The starting design, a minibinder of 67 residues, was modelled with one strand paired against a strand of its target, the energy transducer TonB from Sphingobacterium. All structures and binding outcomes here were computed, and none was measured experimentally.

Target sequence: MNEVFPEPPYGTNGFKNWVVKNYKIPMEARKAKVNGKLIITFTVGADGKLSNFQIAKDIGYQTGETLISLVRKSSPWKPGYQNGSAVKCGYTFPLSFSNGEIKLDNDTKRQR

Starting design: EEEVEVTFPGGVRVQAPRRFERLIRRVYRRLEREQPGPSAADVVRALIRAAEEADFDFAFAFWEPDQ

The two are predicted to dock like this:
Amino acid sequence: MNEVFPEPPYGTNGFKNWVVKNYKIPMEARKAKVNGKLIITFTVGADGKLSNFQIAKDIGYQTGETLISLVRKSSPWKPGYQNGSAVKCGYTFPLSFSNGEIKLDNDTKRQR
Amino acid sequence: EEEVEVTFPGGVRVQAPRRFERLIRRVYRRLEREQPGPSAADVVRALIRAAEEADFDFAFAFWEPDQ
């Protein structure tokens, strides 16, 4: 039995960096100095195409819609596999804001 | 910083950083007590709710059993 999770372009770490680099914070979110955790969910199909986007935790100011639009541009992903066959998988992606800016996780998870 | 894979009855599999394993298992245990035999969708919803309430972010992928 060989099971593989779906993988975004550039790998998991590269994808986080790509989102942070390319996310254009909506002007109203920046002006409001929004704080909070934005969470979206979506489906990675067996063909790697992304679909079924939902905002699981919204913080307003079009921040969720903007993230969905950006992540959609990263399609296709490598699909997940179960027993050698590509399968549909779900994925949950958080993005945190502090004072209208994306909260950078300064902890590089590679090693210390 | 290490990731772990946690498997639940019903076939839901979750990959997350190891420091969250205890939280993830606590979420499932509470859900099962309230709703024996929770569905894959129920487990995922409970985990998303836990992530919303925590002071930390974690992304996770999940597989649902064939329905």
């Amino acid at each position: 039995m060989n099971e593989v999770f779906p993988e975004p372009p550039y790998g998991t770490n590269g994808f986080k960096n790509w989102v942070v680099k390319n996310y254009k914070i909506p002007m109203e979110a920046r002006k409001a100095k929004v704080n909070g955790k934005l969470i979206i969910t979506f489906t990675v199909g067996a063909d790697g195409k992304l679909s079924n986007f939902q905002i699981a935790k919204d913080i307003g100011y079009q921040t969720g819609e903007t993230l969905i639009s950006l992540v959609r541009k990263s399609s296709p992903w490598k699909p997940g596999y179960q027993n050698g066959s590509a399968v549909k998988c779900g994925y949950t992606f958080p993005l945190s804001f502090s004072n209208g800016e994306i909260k950078l996780d300064n902890d590089t998870k590679r090693q210390r | 910083e290490e990731e772990v894979e946690v498997t639940f009855p019903g076939g839901v599999r979750v990959q997350a950083p190891r420091r969250f394993e205890r939280l993830i298992r606590r979420v499932y245990r509470r859900l099962e007590r309230e709703q024996p035999g929770p569905s894959a969708a129920d487990v995922v919803r409970a985990l998303i709710r836990a992530a919303e309430e925590a002071d930390f972010d974690f992304a996770f992928a999940f597989w649902e059993p064939d329905q």

In the binder's third strand, F60 and F62 formed backbone hydrogen bonds with target T92 and G90, while A61 and W63 rested against the target's N-terminal loop and its Y91 and C89. Binder R13 paired with target E3. The binder's second helix and the following loop met target K37 and K57, with binder D57 linking target K37 and S96.

The first mutant carried I48->L in the second helix, and was predicted to engage the target about as well as the start. Isoleucine had only grazed target I39 and T92. Leucine settled against I39, but this conservative exchange was not kept.

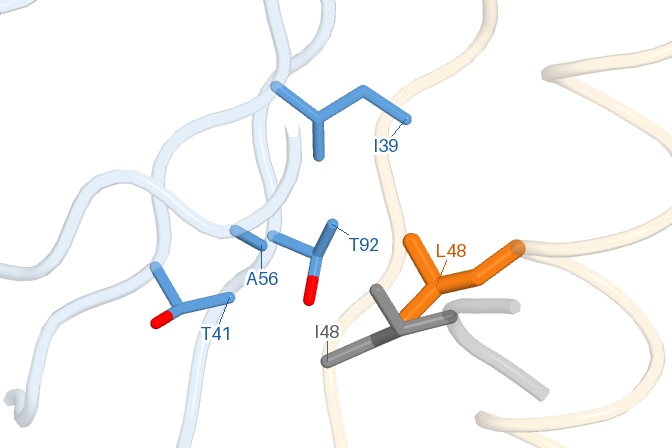
I48->L near target I39 and T92, with the old side chain gray, the new one orange and target residues blue. In every panel, a dashed line is a polar contact in that particular model; the text counts only contacts that most of the models share.

For I48->N/W63->N, the verdict was poorer predicted binding. Binder W63 had leaned on target E3 and C89, and the mutant could not be placed reliably. Making two hydrophobic positions polar may have removed useful packing, though their effects could not be separated.

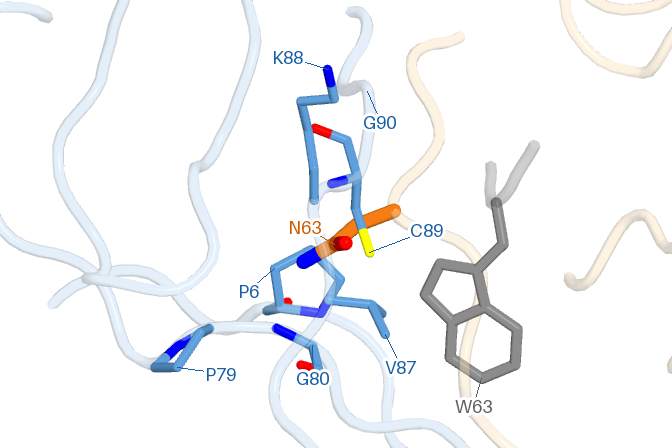
W63->N, laid onto the earlier pose, near target P6, V87 and C89.

With E52->R/F60->G in place, modelled binding was weaker than for the running best, again without a dependable pose. Arginine would bring a positive charge toward target K57, which binder E52 had touched. Glycine removed the ring lying on target T92 and might loosen the pairing strand. Either could account for the loss.

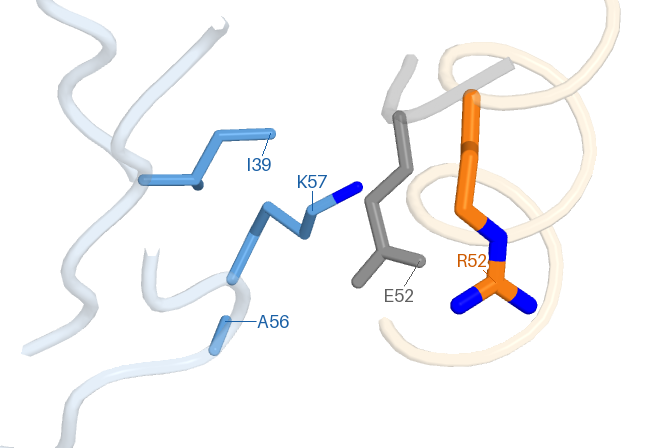
E52->R, laid onto the earlier pose, near target I39, A56 and K57.

F62->M, in the third strand, was predicted to leave binding essentially unchanged. Methionine preserved the backbone hydrogen bond to target G90 but gave up the ring's packing there, which suggested that this packing had contributed little. The start remained the running best.

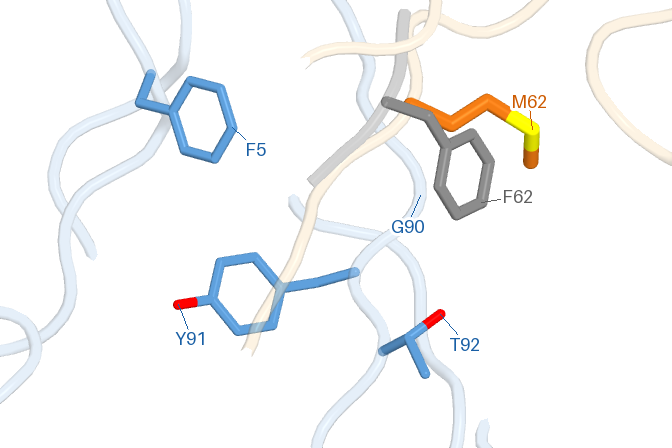
F62->M beside target G90, Y91 and T92.

With E52->V/F62->W in place, the target was engaged far better in the prediction, and this mutant became the running best. Valine touched target K57, as glutamate had. Tryptophan kept the backbone bond to target G90 and spread across T41, G90, Y91 and T92. Salt bridges also appeared from binder R19 and D55 to target D107 and K37, respectively. The broader ring offered a plausible explanation, but neither edit was tested alone.

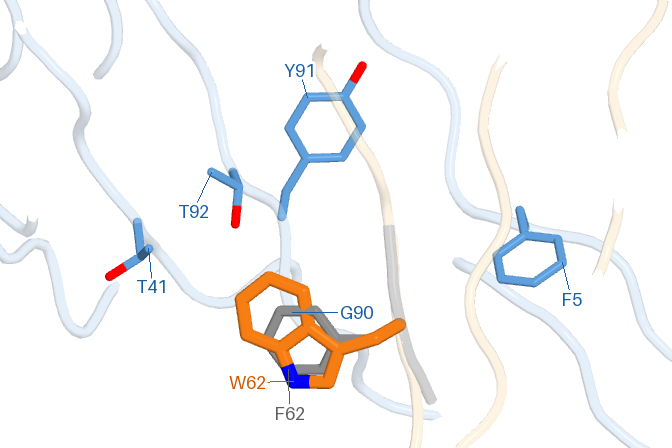
F62->W beside target T41, G90, Y91 and T92.

The computed result for E5->W/W62->I was much poorer binding. In the first strand, tryptophan touched target F5, as glutamate had. Isoleucine at binder position 62 merely brushed target K88, C89 and G90, without the backbone bond, and the binder shifted. Losing the broad ring seemed the likelier cause, although the other edit could have contributed.

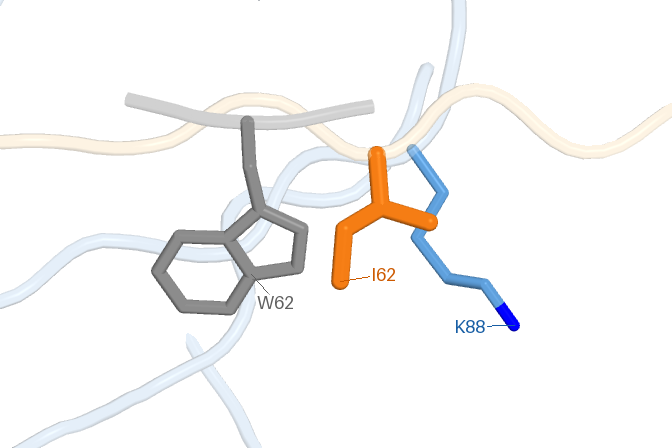
W62->I near target K88, with the old binder laid onto the new pose.

With Q15->V/D55->W, predicted binding was far weaker than for the running best. Position 15, in the binder's second strand, stayed against target F5. In the loop, aspartate had formed salt bridges with target K37 and K103, whereas tryptophan scarcely reached K37. The bridge from binder R19 to target D107 also disappeared. The paired lysines probably favored an acid over a bulky neutral ring.

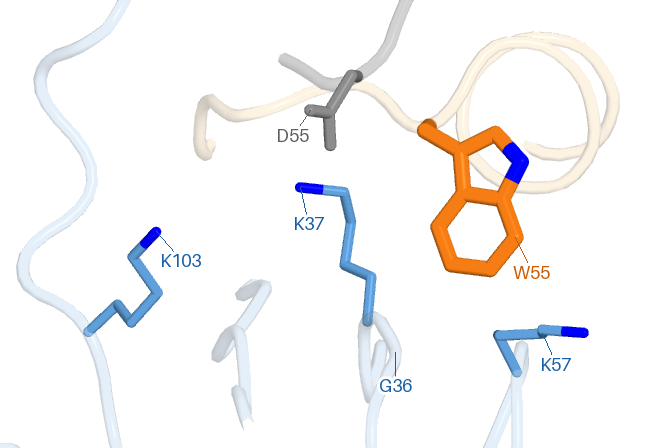
D55->W near target K37, K57 and K103.

The loop edits F58->M/A59->T were predicted to weaken binding. Binder position 58 remained at the margin of the interface, while position 59 moved from target F93 to P94. Backbone hydrogen bonds were gained, but binder I48 left target I39 and T92, and binder D55 lost its bridge to target K37. Those losses may have outweighed the gains.

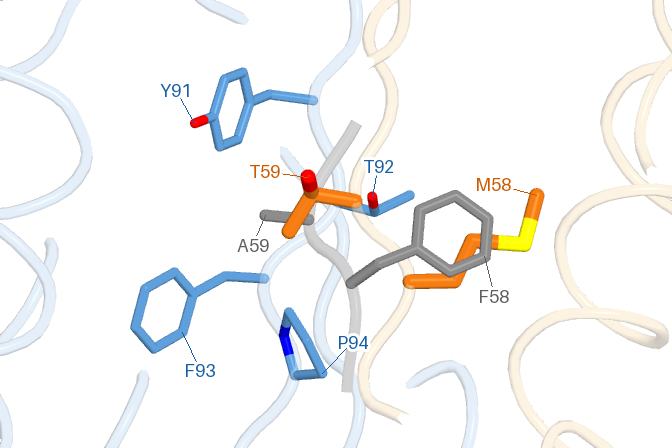
F58->M/A59->T beside target Y91, T92, F93 and P94.

With V14->M in the second strand, the modelled binder engaged the target less well than the running best. Neither side chain did more than skim target F5. Elsewhere, binder E64 gained contacts with target K88 and C89, while binder I48, D55 and F56 lost contacts with target T92, K103 and K37, respectively. The effect appeared to be indirect.

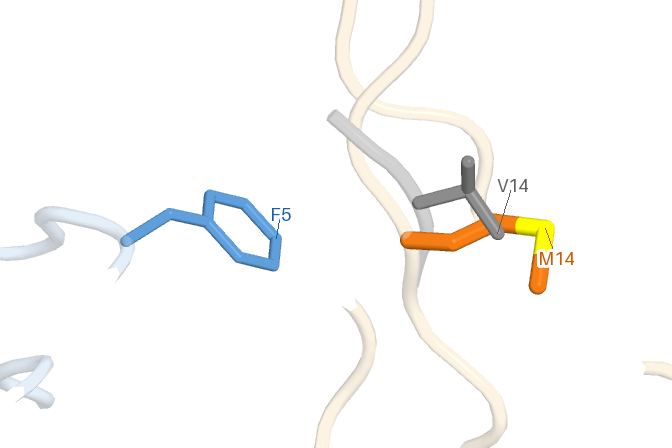
V14->M near target F5.

For R13->Y/D66->S, the prediction came to poorer binding. Tyrosine in the second strand lay against target F5 but could not replace arginine's salt bridge to target E3. Near the binder's C-terminus, serine lost a faint contact with target Q82. Salt bridges from binder R19, D55 and D57 were lost too, pointing to a wider loss of charge pairing.

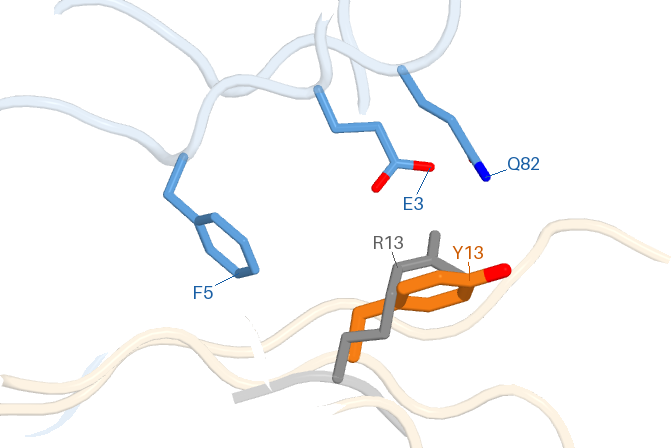
R13->Y near target E3, F5 and Q82.

With F56->V/W63->R in place, computed binding was far stronger than for the running best, and both edits were carried forward. Valine retained the loop's backbone hydrogen bond to target K37. In the third strand, tryptophan had only packed against target E3, Q82 and nearby residues. Arginine formed a salt bridge with target E3 and a hydrogen bond with Q82 while lying along V87 and C89. Binder D66 also bonded to target Q82. A charged tip on a long aliphatic stem seemed suited to this mixed surface, though valine's share remained unknown.

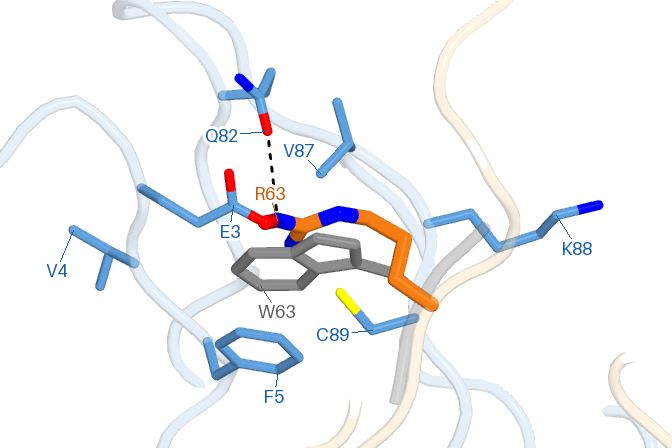
W63->R among target E3, Q82, V87 and C89.

I48->L, tried again on this new background, was predicted to weaken binding. Both isomers rested on target I39 and T92, so the contacts did not explain the difference. An exchange tolerated in the start had become unfavorable.

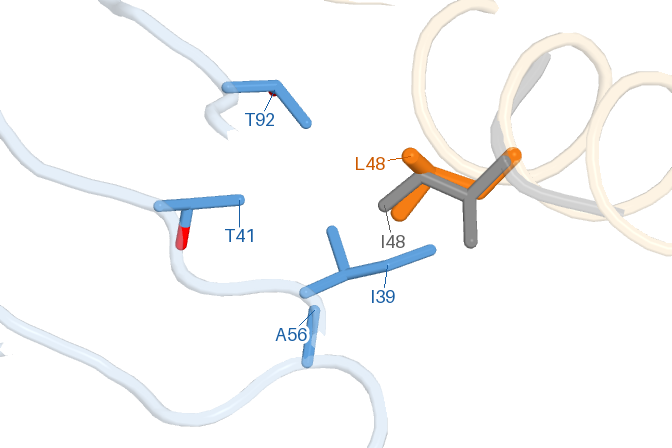
I48->L near target I39, T41, A56 and T92.

With E1->K/V56->S, the target was engaged less well in the model. Lysine removed an acid from the vicinity of target D107 but found no steady partner, and serine kept the backbone bond to target K37. Binder D57 and D66 lost contacts with target P94 and Q82, respectively, perhaps because the small polar residue altered the loop.

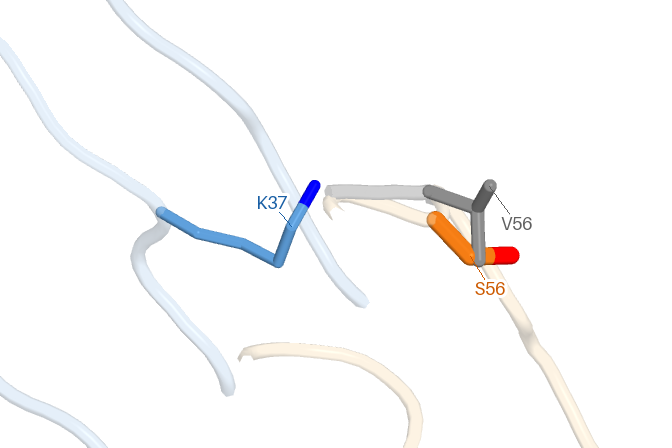
V56->S near target K37.

The verdict on E5->V was improved predicted binding, making it the running best. Glutamate in the first strand had touched target F5 while sitting close to the like charge of target E3. Valine kept the aromatic contact without that charge, and binder D66 also ceased to crowd target E3. Relief of repulsion was the likely benefit.

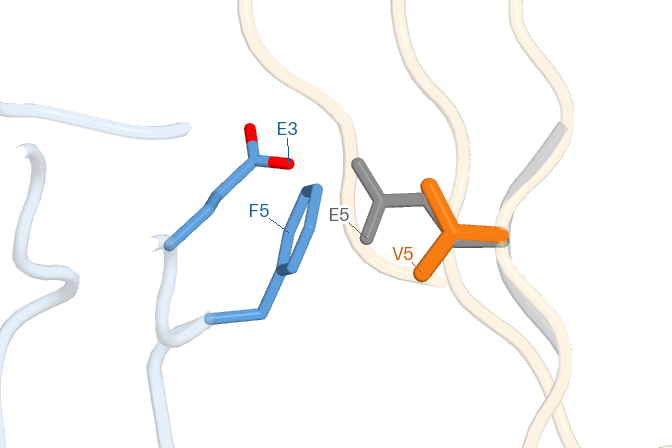
E5->V beside target E3 and F5.

With W62->Y/R63->L in the third strand, binding was expected to be weaker than for the running best. Tyrosine held target G90 but lacked tryptophan's reach to T41, Y91 and T92. Leucine touched target E3, F5 and C89 without arginine's salt bridge or hydrogen bond. Both losses plausibly mattered.

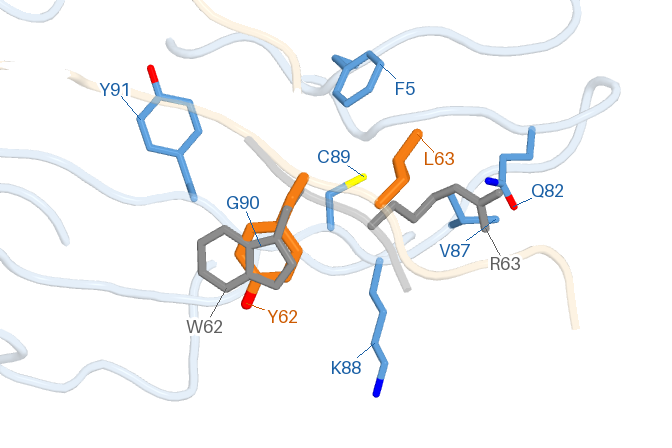
W62->Y/R63->L near target F5, Q82, C89 and G90.

D57->E, in the loop, was predicted to weaken binding. Glutamate still touched target P94, bonded to S96 and lay near the acidic D105, but its salt bridge switched from target K37 to K16. Since the charge was conserved, the extra methylene apparently placed it less favorably.

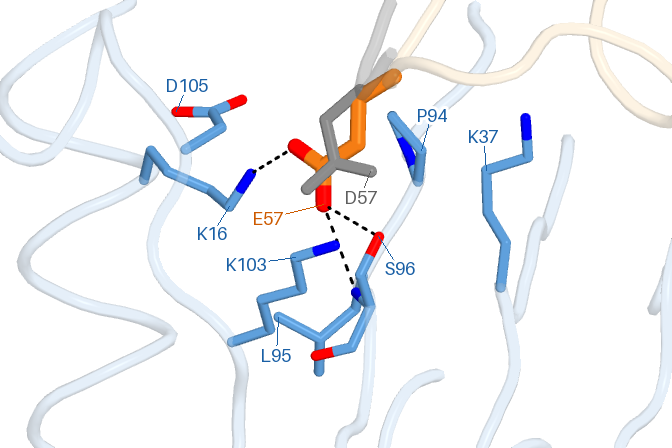
D57->E among target K16, K37, P94 and S96.

With D57->M at the same site, predicted engagement was far worse than for the running best. Methionine lay against target F93 and P94, giving up the bonds to K37 and S96. The pose shifted, and binder A61 and R63 lost their packing against target Y91 and C89. The short acid had probably helped to position the whole binder.

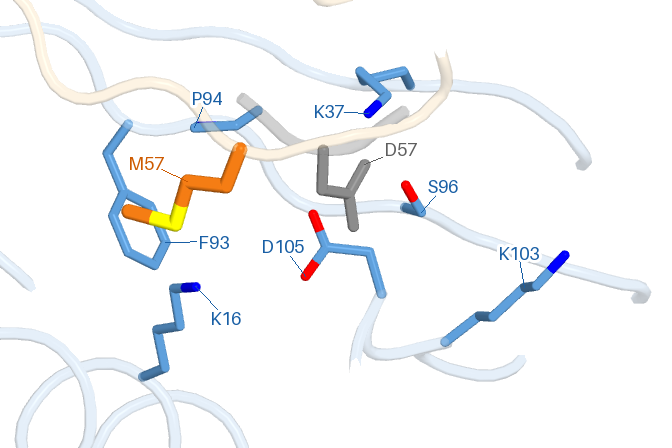
D57->M near target K37, F93, P94 and S96.

For A59->T alone, the computed result was about the same binding, and the edit was not kept. Either loop residue touched target Y91, although binder W62 lost contact with target T92. This tolerance hinted that F58->M had caused the earlier paired loss, but the background had since changed.

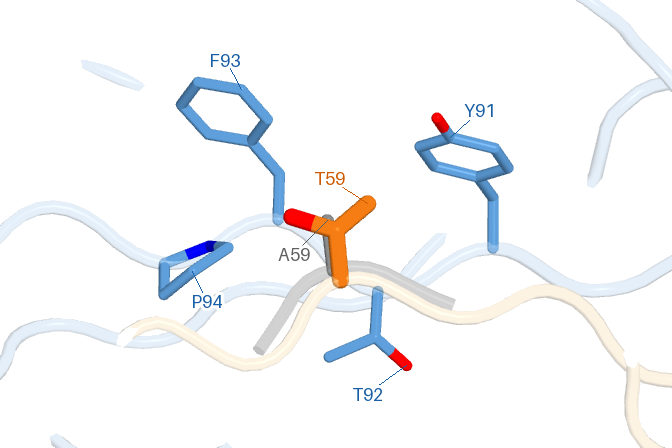
A59->T beside target Y91, T92, F93 and P94.

With R63->P in place, modelled binding was far weaker than for the running best. Proline touched target F5 but surrendered arginine's contacts with target E3, Q82, V87 and C89. New contacts between binder E64 and target T43 evidently did not compensate. Proline's constrained backbone may also have disturbed the pairing strand.

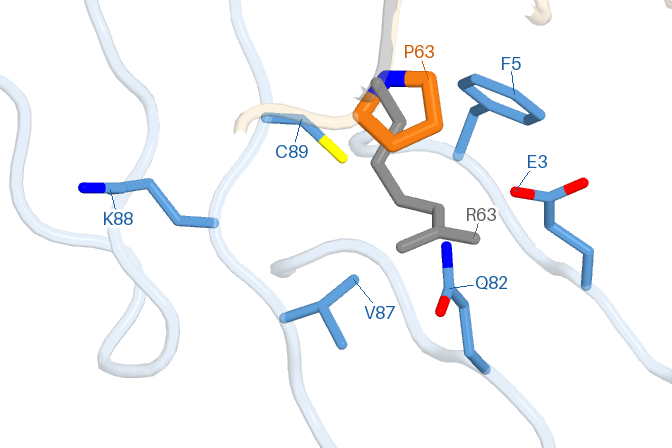
R63->P near target E3, F5, Q82 and C89.

The best design overall carried E5->V/E52->V/F56->V/F62->W/W63->R. It was predicted to bind far better than the start, with a confidently modelled interface.

Final design: EEEVVVTFPGGVRVQAPRRFERLIRRVYRRLEREQPGPSAADVVRALIRAAVEADVDFAFAWREPDQ

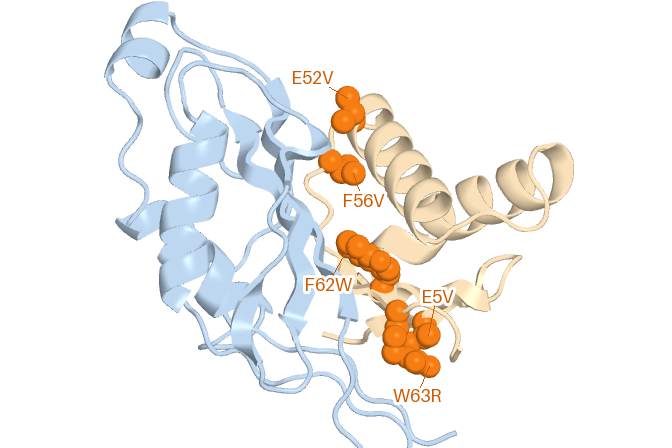
The final complex, with the target pale blue, the binder pale orange and side chains that differ from the start as orange spheres.

The predictions favored a binder strand paired with target G90 and T92, carrying phenylalanine at 60, a broad tryptophan at 62 and an arginine at 63 that reached target E3 and Q82. Much of that evidence came from paired edits, and the valines at binder positions 52 and 56 may have shared in the gains. Around the strand, the preferred binder had isoleucine at 48 against target I39 and T92, and its charges complemented the surface: R13 and a neutral V5 near target E3, and aspartates at 55 and 57 facing target K37. The changes to avoid, by these predictions, were an acid at binder position 5, a longer or uncharged residue at 57, methionine at 14, and glycine, proline or a smaller substitute for W62 in the pairing strand.